The target was an EthD domain-containing protein from the fungal family Herpotrichiellaceae, and the sequence used may represent just one domain of it. The site in question combined a helical stretch, where hydrophobic side chains mingled with acidic ones, with a neighbouring loop and strand.

The target sequence was: MPYITMVAYPDTPTATFDEEYYVHKHLPMVFQQWEMYGLLDWKVIKFDKNPGDSRPYIAASYMTWNSAESFKTATATDSMVLMIEDLKNFSNIEPVFLNGSIIGSR

The binder was a 121-residue nanobody, which began as: QVQLVESGGGLVQAGGSLRLSCAASGFTSGMDIYAWYRQAPGKEREWVAAIIRDSGATRYADSVKGRFTISRDNAKNTVYLQMNSLKPEDTAVYYCNVYRLFDGSSFKGYWGQGTQVTVSA

A model of the two together, with the target as the first chain:
């Protein structure tokens, strides 16, 4: 059963987020490390602001895994340390991790 | 409230050994990753070693690989850093760090107050 990881970066007054590094360096490295464990793809979403308002999140990644077990296996490896340490290279934000199964699609 | 308390620092001659401990308390759920960082005077804080709580998988900075060993006791929520073959350039304040992941909440890094390690020539 496909499994989803979303990593979302809150929009706060002091937030910094390097989109170019995230898309061209960070996510490619993540995919290189975890494709062998069943990471199938990734997407990065840059959120629009509502007129006159702030947005809750600047951006998020959306990663599809072939199973929850694949996700558990990958994140139990030392590569997880590498990904956490890479955070400082593109953001000062503590992200929100959301994980779950797809319960509907077309 | 989360608390991390480092201990085991001190003064040691080059070539000597020290063992650092970090006791974690105040957590209501599991911790995912323990890490050690260090900061020498006038320098940026640098990562030293990390261990994944559940799997025991470890990773080390190149500067300490082969000399330092990170370990943990999950029953005590304690992480250790065994430092062997110490060099003067290892002199720093050593900080314990814990990251919580994978419980559907915000990524949170928690830090201790640090313990001084001084290595004399």
């Amino acid at each position: 059963m496909p499994y989803i990881t979303m990593v979302a970066y809150p929009d706060t007054p002091t937030a910094t987020f390097d989109e170019e590094y995230y898309v061209h360096k960070h996510l490619p490295m993540v995919f290189q490390q975890w494709e062998m464990y069943g990471l199938l793809d990734w997407k990065v979403i840059k959120f629009d602001k509502n007129p006159g308002d702030s947005r809750p999140y600047i951006a998020a990644s959306y990663m599809t895994w072939n199973s929850a077990e694949s996700f558990k296996t990958a994140t139990a490896t030392d590569s997880m340390v590498l990904m956490i340490e890479d955070l400082k290279n593109f953001s000062n934000i503590e992200p929100v991790f959301l994980n779950g199964s797809i319960i509907g699609s077309r | 409230q989360v608390q991390l308390v480092e201990s085991g620092g001190g003064l040691v001659q080059a070539g000597g050994s020290l063992r650092l401990s970090c006791a974690a308390s105040g957590f209501t759920s599991g911790m995912d990753i323990y890490a050690w960082y260090r900061q020498a005077p006038g320098k940026e804080r640098e990562w030293v070693a990390a261990i994944i709580r559940d799997s025991g998988a470890t990773r080390y900075a190149d500067s300490v690989k082969g000399r330092f060993t990170i370990s943990r006791d999950n029953a005590k929520n304690t992480v250790y850093l065994q430092m062997n073959s110490l060099k003067p350039e290892d002199t720093a304040v050593y900080y314990c760090n814990v990251y919580r992941l994978f419980d559907g909440s915000s990524f949170k890094g928690y830090w201790g107050q640090g313990t001084q390690v001084t290595v004399s020539a």

Residues are numbered sequentially along each chain, with no antibody numbering scheme. Every structure and every effect on binding described here is a computed estimate, and none was measured.

At the outset, the nanobody's CDR2 and nearby framework lay along the target's helical stretch from Ala76 to Glu85, while CDR3 reached across to Pro95 and Phe97. Each step was compared with the best design so far, which I will call the reference.

Step one made two substitutions in the binder, Ala50Gly in CDR2 and Phe107Leu in CDR3. Ala50 had rested on the target's Val81, while Phe107 had lain against Ile84, Glu94, Pro95 and Phe97 and shared a backbone hydrogen bond with Pro95. The pair was predicted to stabilize the complex, and this became the reference. Gly50 only grazed Val81, but the binder's Ile52 now met that valine in place of Thr77. Leu107 kept the old contacts except for Glu94, to which the binder's Gly109 gained a backbone hydrogen bond. Smaller side chains may have let the surfaces settle together, though neither substitution can be credited separately.

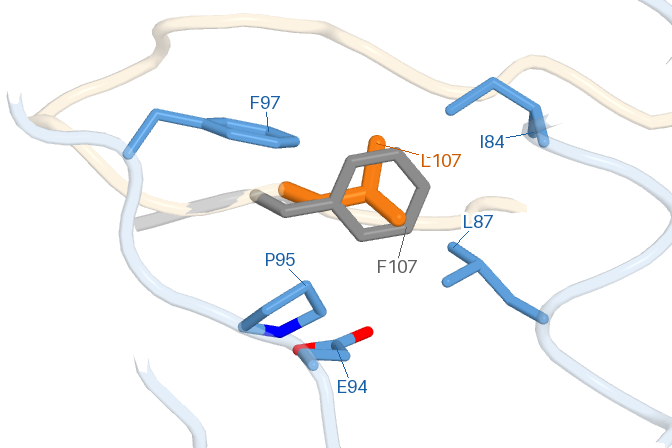
Phe107Leu, with the old side chain in gray, the new one in orange, and the target's Ile84, Leu87, Glu94, Pro95 and Phe97 in blue. These views use one predicted model apiece and draw its polar contacts as dashes; the description keeps to bonds found in a majority of the models.

Step two combined Ile52Leu in CDR2 with Lys108Gln in CDR3. Ile52 had touched the target's Ala76 and Val81, and Lys108 had formed a salt bridge with Glu94. Predicted binding was essentially unchanged, so the reference stayed. Leu52 added a contact with Met80, Gln108 hardly reached Glu94, and the binder's Leu107 traded Ile84 for Glu94. Either gains and losses cancelled, or the salt bridge had been worth little.

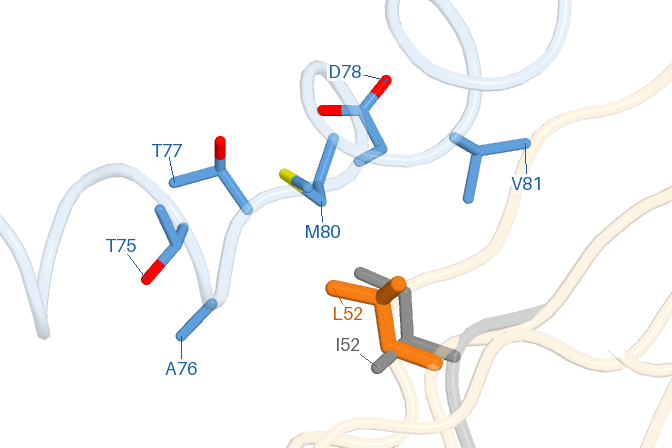
Ile52Leu beside the target's Ala76, Met80, Val81 and their neighbours.

In step three came Arg59Thr in CDR2 and Ser105Val in CDR3. Arg59 had made a salt bridge with the target's Asp78 while lying across Val81 and Leu82, and Ser105 had been hydrogen bonded to Phe97, backbone to backbone. This variant was predicted to bind far more weakly and was dropped. It could not be placed on the target with confidence. Threonine lacks arginine's charge and reach, which offers one explanation, but the valine may also have contributed.

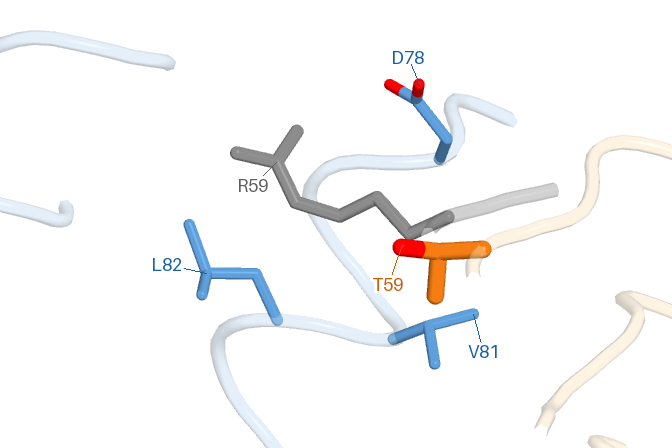
Arg59Thr with the target's Asp78, Val81 and Leu82.

Step four paired Arg59Ile with Tyr99His. The arginine had held Asp78, Val81 and Leu82 as before, and Tyr99, in CDR3, had leaned on the target's Ile84 and hydrogen bonded to Lys88. The prediction was a greatly destabilized complex, so neither was kept. Again no reliable binding arrangement emerged. Isoleucine cannot form a salt bridge, and histidine offers less hydrophobic surface than tyrosine, so either could have been responsible.

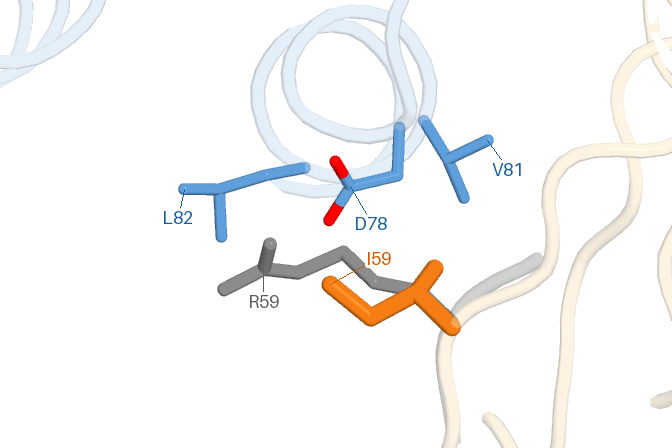
Arg59Ile, laid onto the reference pose, near the target's Asp78, Val81 and Leu82.

Step five was Arg59Asp alone, replacing the binder's partner for Asp78, Val81 and Leu82. Much weaker binding was predicted, and the reference stood. There was no trustworthy pose to inspect, but a change at this position had now been enough by itself. Aspartate would presumably both lose the hydrophobic contact and put a negative charge opposite the target's own.

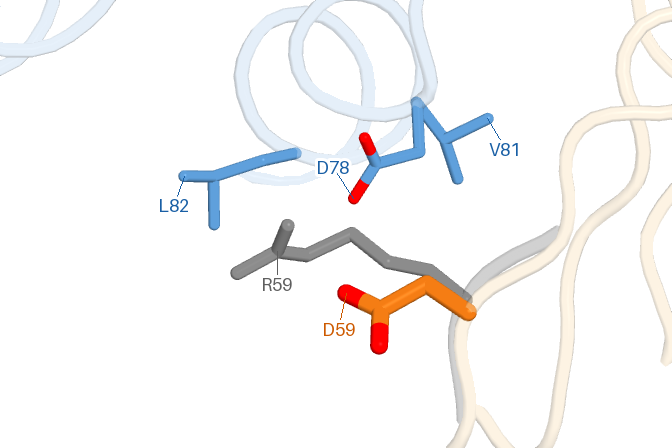
Arg59Asp, laid onto the reference pose, with the target's Asp78, Val81 and Leu82.

Step six moved one position along CDR2 with Thr58Ile. The threonine had only brushed the target's Asp78. The variant was predicted to bind more tightly and took over as the reference. Isoleucine was just as marginal to the interface, so the contacts do not explain the gain. It may have steadied the binder strand that carries Ala57 and Arg59.

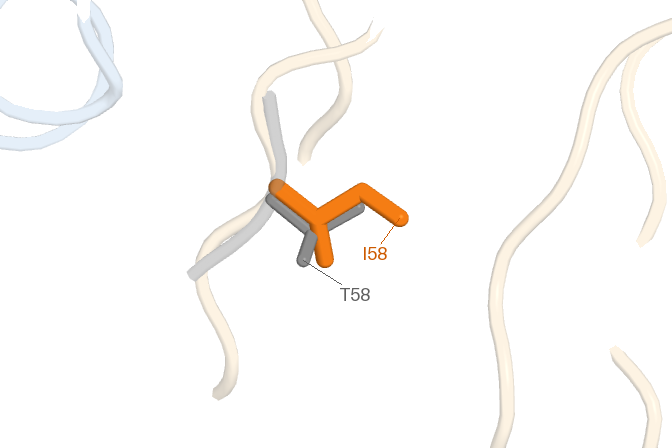
Thr58Ile, with no target residue close enough to be drawn.

Step seven tried Leu107Lys in CDR3, where leucine had sat against the target's Pro95 and Phe97 and made the backbone hydrogen bond to Pro95. This was predicted to destabilize the complex and was set aside. Lys107 lost those interactions and made only glancing contact with Glu94. The binder's Tyr99 picked up Leu87 and Phe97, and Lys108 gained a backbone hydrogen bond to Glu94, apparently without making up the loss. The patch probably suits a hydrophobic side chain better than a charged one, even with a glutamate nearby.

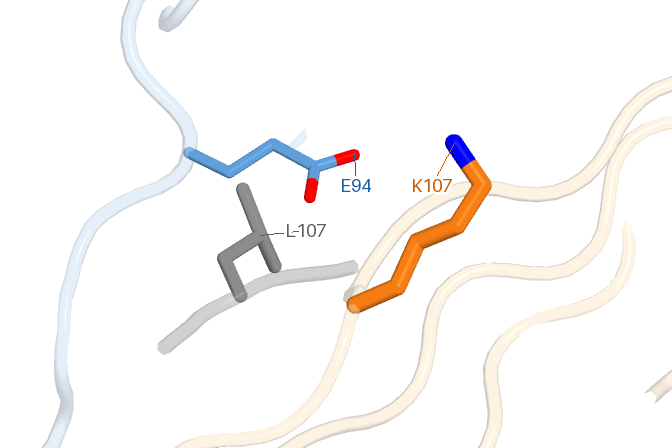
Leu107Lys near the target's Glu94, with the old binder laid onto the new pose.

Step eight took Arg59Ile by itself, at the binder position that had paired with Asp78 and covered Val81 and Leu82. It was predicted to destabilize the complex severely and was not retained. Ile59 still touched Val81, but the salt bridge and the Leu82 contact were gone. Hydrophobic character alone thus seemed insufficient. All the replacements at this position fit the idea that it needs length together with a positive tip.

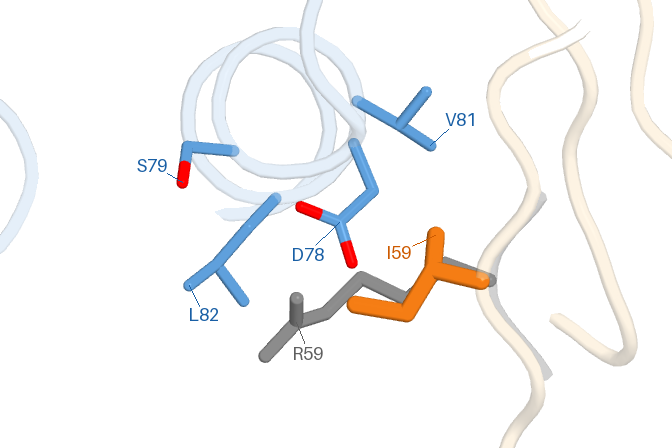
Arg59Ile beside the target's Asp78, Ser79, Val81 and Leu82.

With step nine came Ser55Ile in CDR2. The serine had nestled against the target's Ala76 and hydrogen bonded to its backbone. This design was expected to bind much more weakly, leaving the reference in place. Ile55 still contacted Ala76 but had no hydroxyl for the bond, and extra packing elsewhere, of the binder's Arg59 on Asp78 and Leu101 on Met80, did not compensate. The likely cost was a backbone polar group left without its partner, perhaps compounded by isoleucine's bulk.

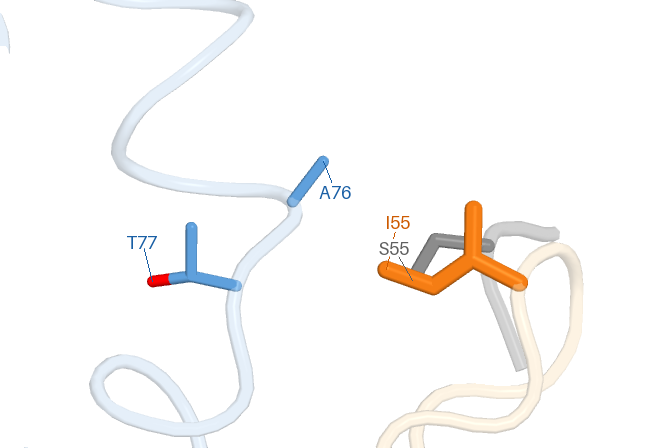
Ser55Ile next to the target's Ala76 and Thr77.

Step ten joined Gly50Asn to Leu107Gln. Gly50 had scarcely met the target's Val81, while Leu107 had packed against Pro95 and Phe97 and held the backbone bond to Pro95. Together they were predicted to weaken binding drastically, and both were discarded. No dependable pose was found. Each would bring a polar amide up to a hydrophobic surface, and asparagine might also crowd Val81, but their effects cannot be separated.

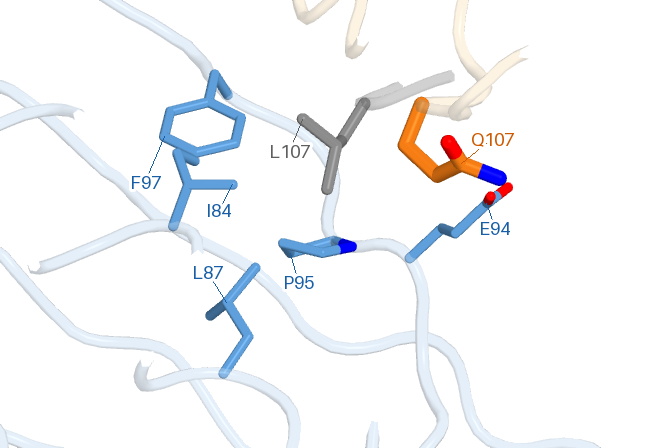
Leu107Gln, laid onto the reference pose, among the target's Ile84, Leu87, Glu94, Pro95 and Phe97.

Step eleven was Tyr99Pro, near the start of CDR3, where the ring had rested on the target's Ile84. The complex was predicted to be far less stable, and the reference remained. This variant too lacked a convincing placement. Proline removes the aromatic ring and a backbone hydrogen bond donor, so it may have distorted the base of the loop as well as losing the contact.

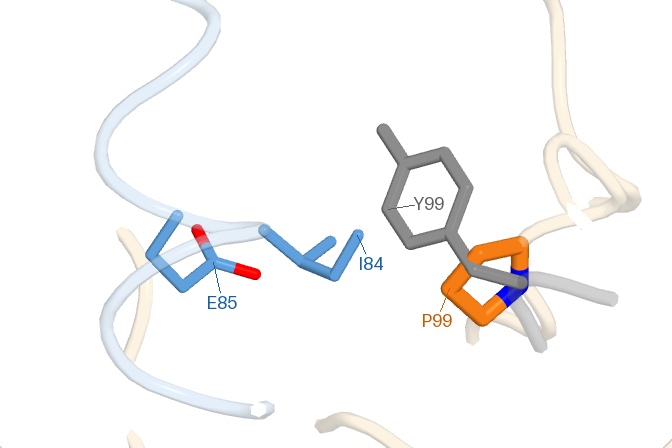
Tyr99Pro, laid onto the reference pose, by the target's Ile84 and Glu85.

Step twelve introduced Lys108Leu in CDR3. In the current reference, this lysine made only faint contact with the target's Glu94. Weaker binding was predicted, so the lysine stayed. Leucine's contact was equally faint, which leaves the result largely unexplained. Since glutamine had been tolerated in step two, albeit with another substitution, the position may simply prefer a polar residue beside the acidic Glu94.

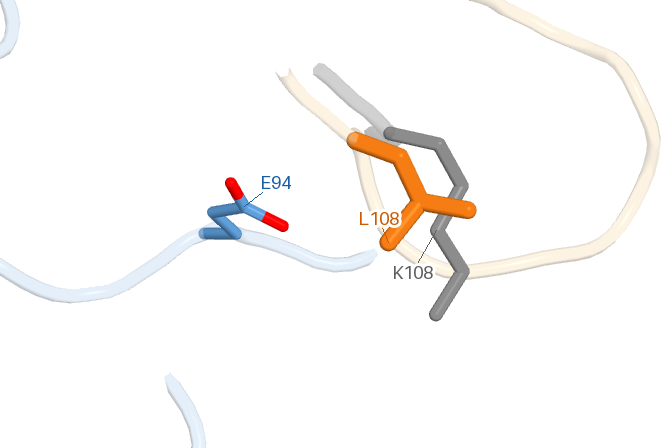
Lys108Leu near the target's Glu94.

Step thirteen made the substitution Phe102Ser in CDR3. That ring had lain among the target's Phe71, Thr75, Met80 and Phe97. The predicted stability of the complex was about the same, and the reference was kept. Yet Ser102 had no persistent contact with the target. The contacts do not explain why the loss cost so little, and they remind us that a well-surrounded side chain need not be essential.

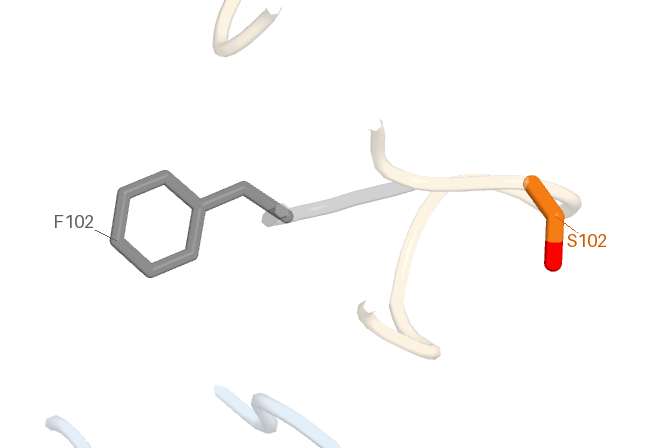
Phe102Ser, with the old binder laid onto the new pose and no target residue near enough to be drawn.

Step fourteen turned to CDR1 with Asp32Leu. The aspartate had made no lasting contact with the target. The substitution was predicted to stabilize the complex, giving a new reference. Leucine made no lasting contact either, and the binder's neighbouring Ile33 stopped packing against Met80, so the gain had no direct explanation at the interface. Removing a negative charge near an acidic site, or altering the shape of CDR1, might have helped.

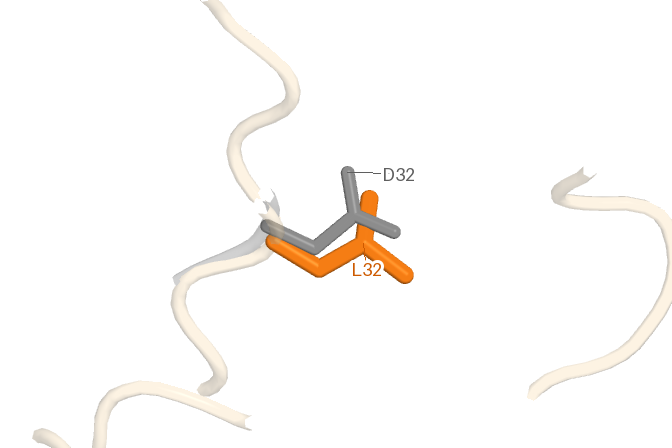
Asp32Leu, with no target residue within drawing range.

Step fifteen went next door with Ile33Trp. The isoleucine had lightly touched the target's Met80, Val81 and Ile84. The variant was predicted to bind far more weakly and was abandoned. It gave no credible pose. Light contact need not mean spare room, and the large, rigid indole probably could not fit against the helix.

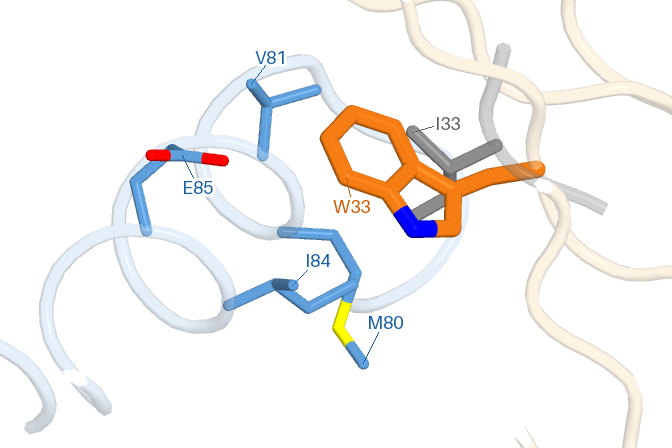
Ile33Trp facing the target's Met80, Val81, Ile84 and Glu85.

Step sixteen combined Gly50Ser and Ile58Val in CDR2, whose old residues had just skimmed the target's Val81 and Asp78, respectively. Predicted binding held roughly level, and the reference was unchanged. Ser50 packed against Val81 while the binder's Ile52 lost that contact, and Val58 stayed at the margin. One contact seems to have replaced another, with valine a close enough stand-in for isoleucine.

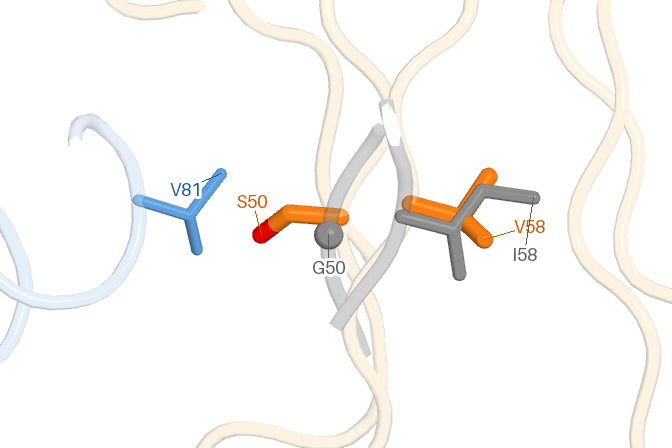
Gly50Ser and Ile58Val, shown with the target's Val81.

The best design overall was therefore the one from step fourteen, carrying Asp32Leu, Ala50Gly, Thr58Ile and Phe107Leu. It was predicted to bind far more tightly than the starting nanobody, with a confidently modelled interface.

Its sequence was: QVQLVESGGGLVQAGGSLRLSCAASGFTSGMLIYAWYRQAPGKEREWVAGIIRDSGAIRYADSVKGRFTISRDNAKNTVYLQMNSLKPEDTAVYYCNVYRLFDGSSLKGYWGQGTQVTVSA

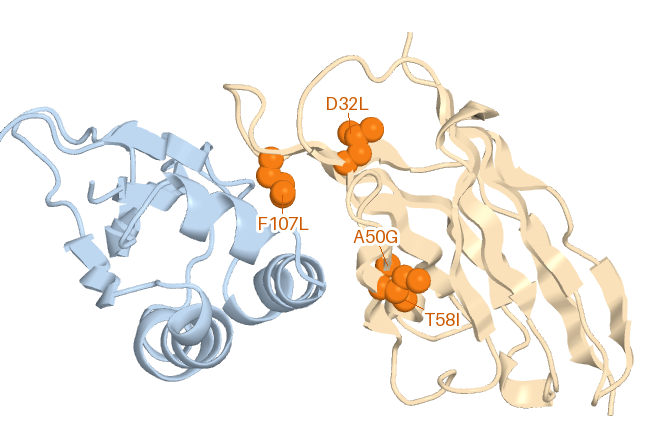
The whole final complex, with the target in pale blue, the binder in pale orange, and side chains that differ from the start as orange spheres.

So what did this target want from a binder? Above all, the predictions favored a long, positive arginine at binder position 59, pairing with the target's Asp78 and lying over Val81 and Leu82, and a small hydrogen bond donor at 55 for the backbone of Ala76. They favored a hydrophobic residue such as leucine at 107, against Pro95 and Phe97, and keeping Tyr99 on Ile84. The binder's Tyr37 and Trp47 met Glu85 and Ala57 met Thr77 and Asp78, but these were never varied, while Phe102 appeared dispensable despite its contacts.

Around that core, the predictions favored a small residue at binder position 50, a polar one at 108, and hydrophobic ones at 32 and 58, where the benefit seemed indirect. They argued against shortening Arg59 or reversing its charge, and against great bulk at 33, isoleucine at 55, proline at 99, lysine at 107 and leucine at 108.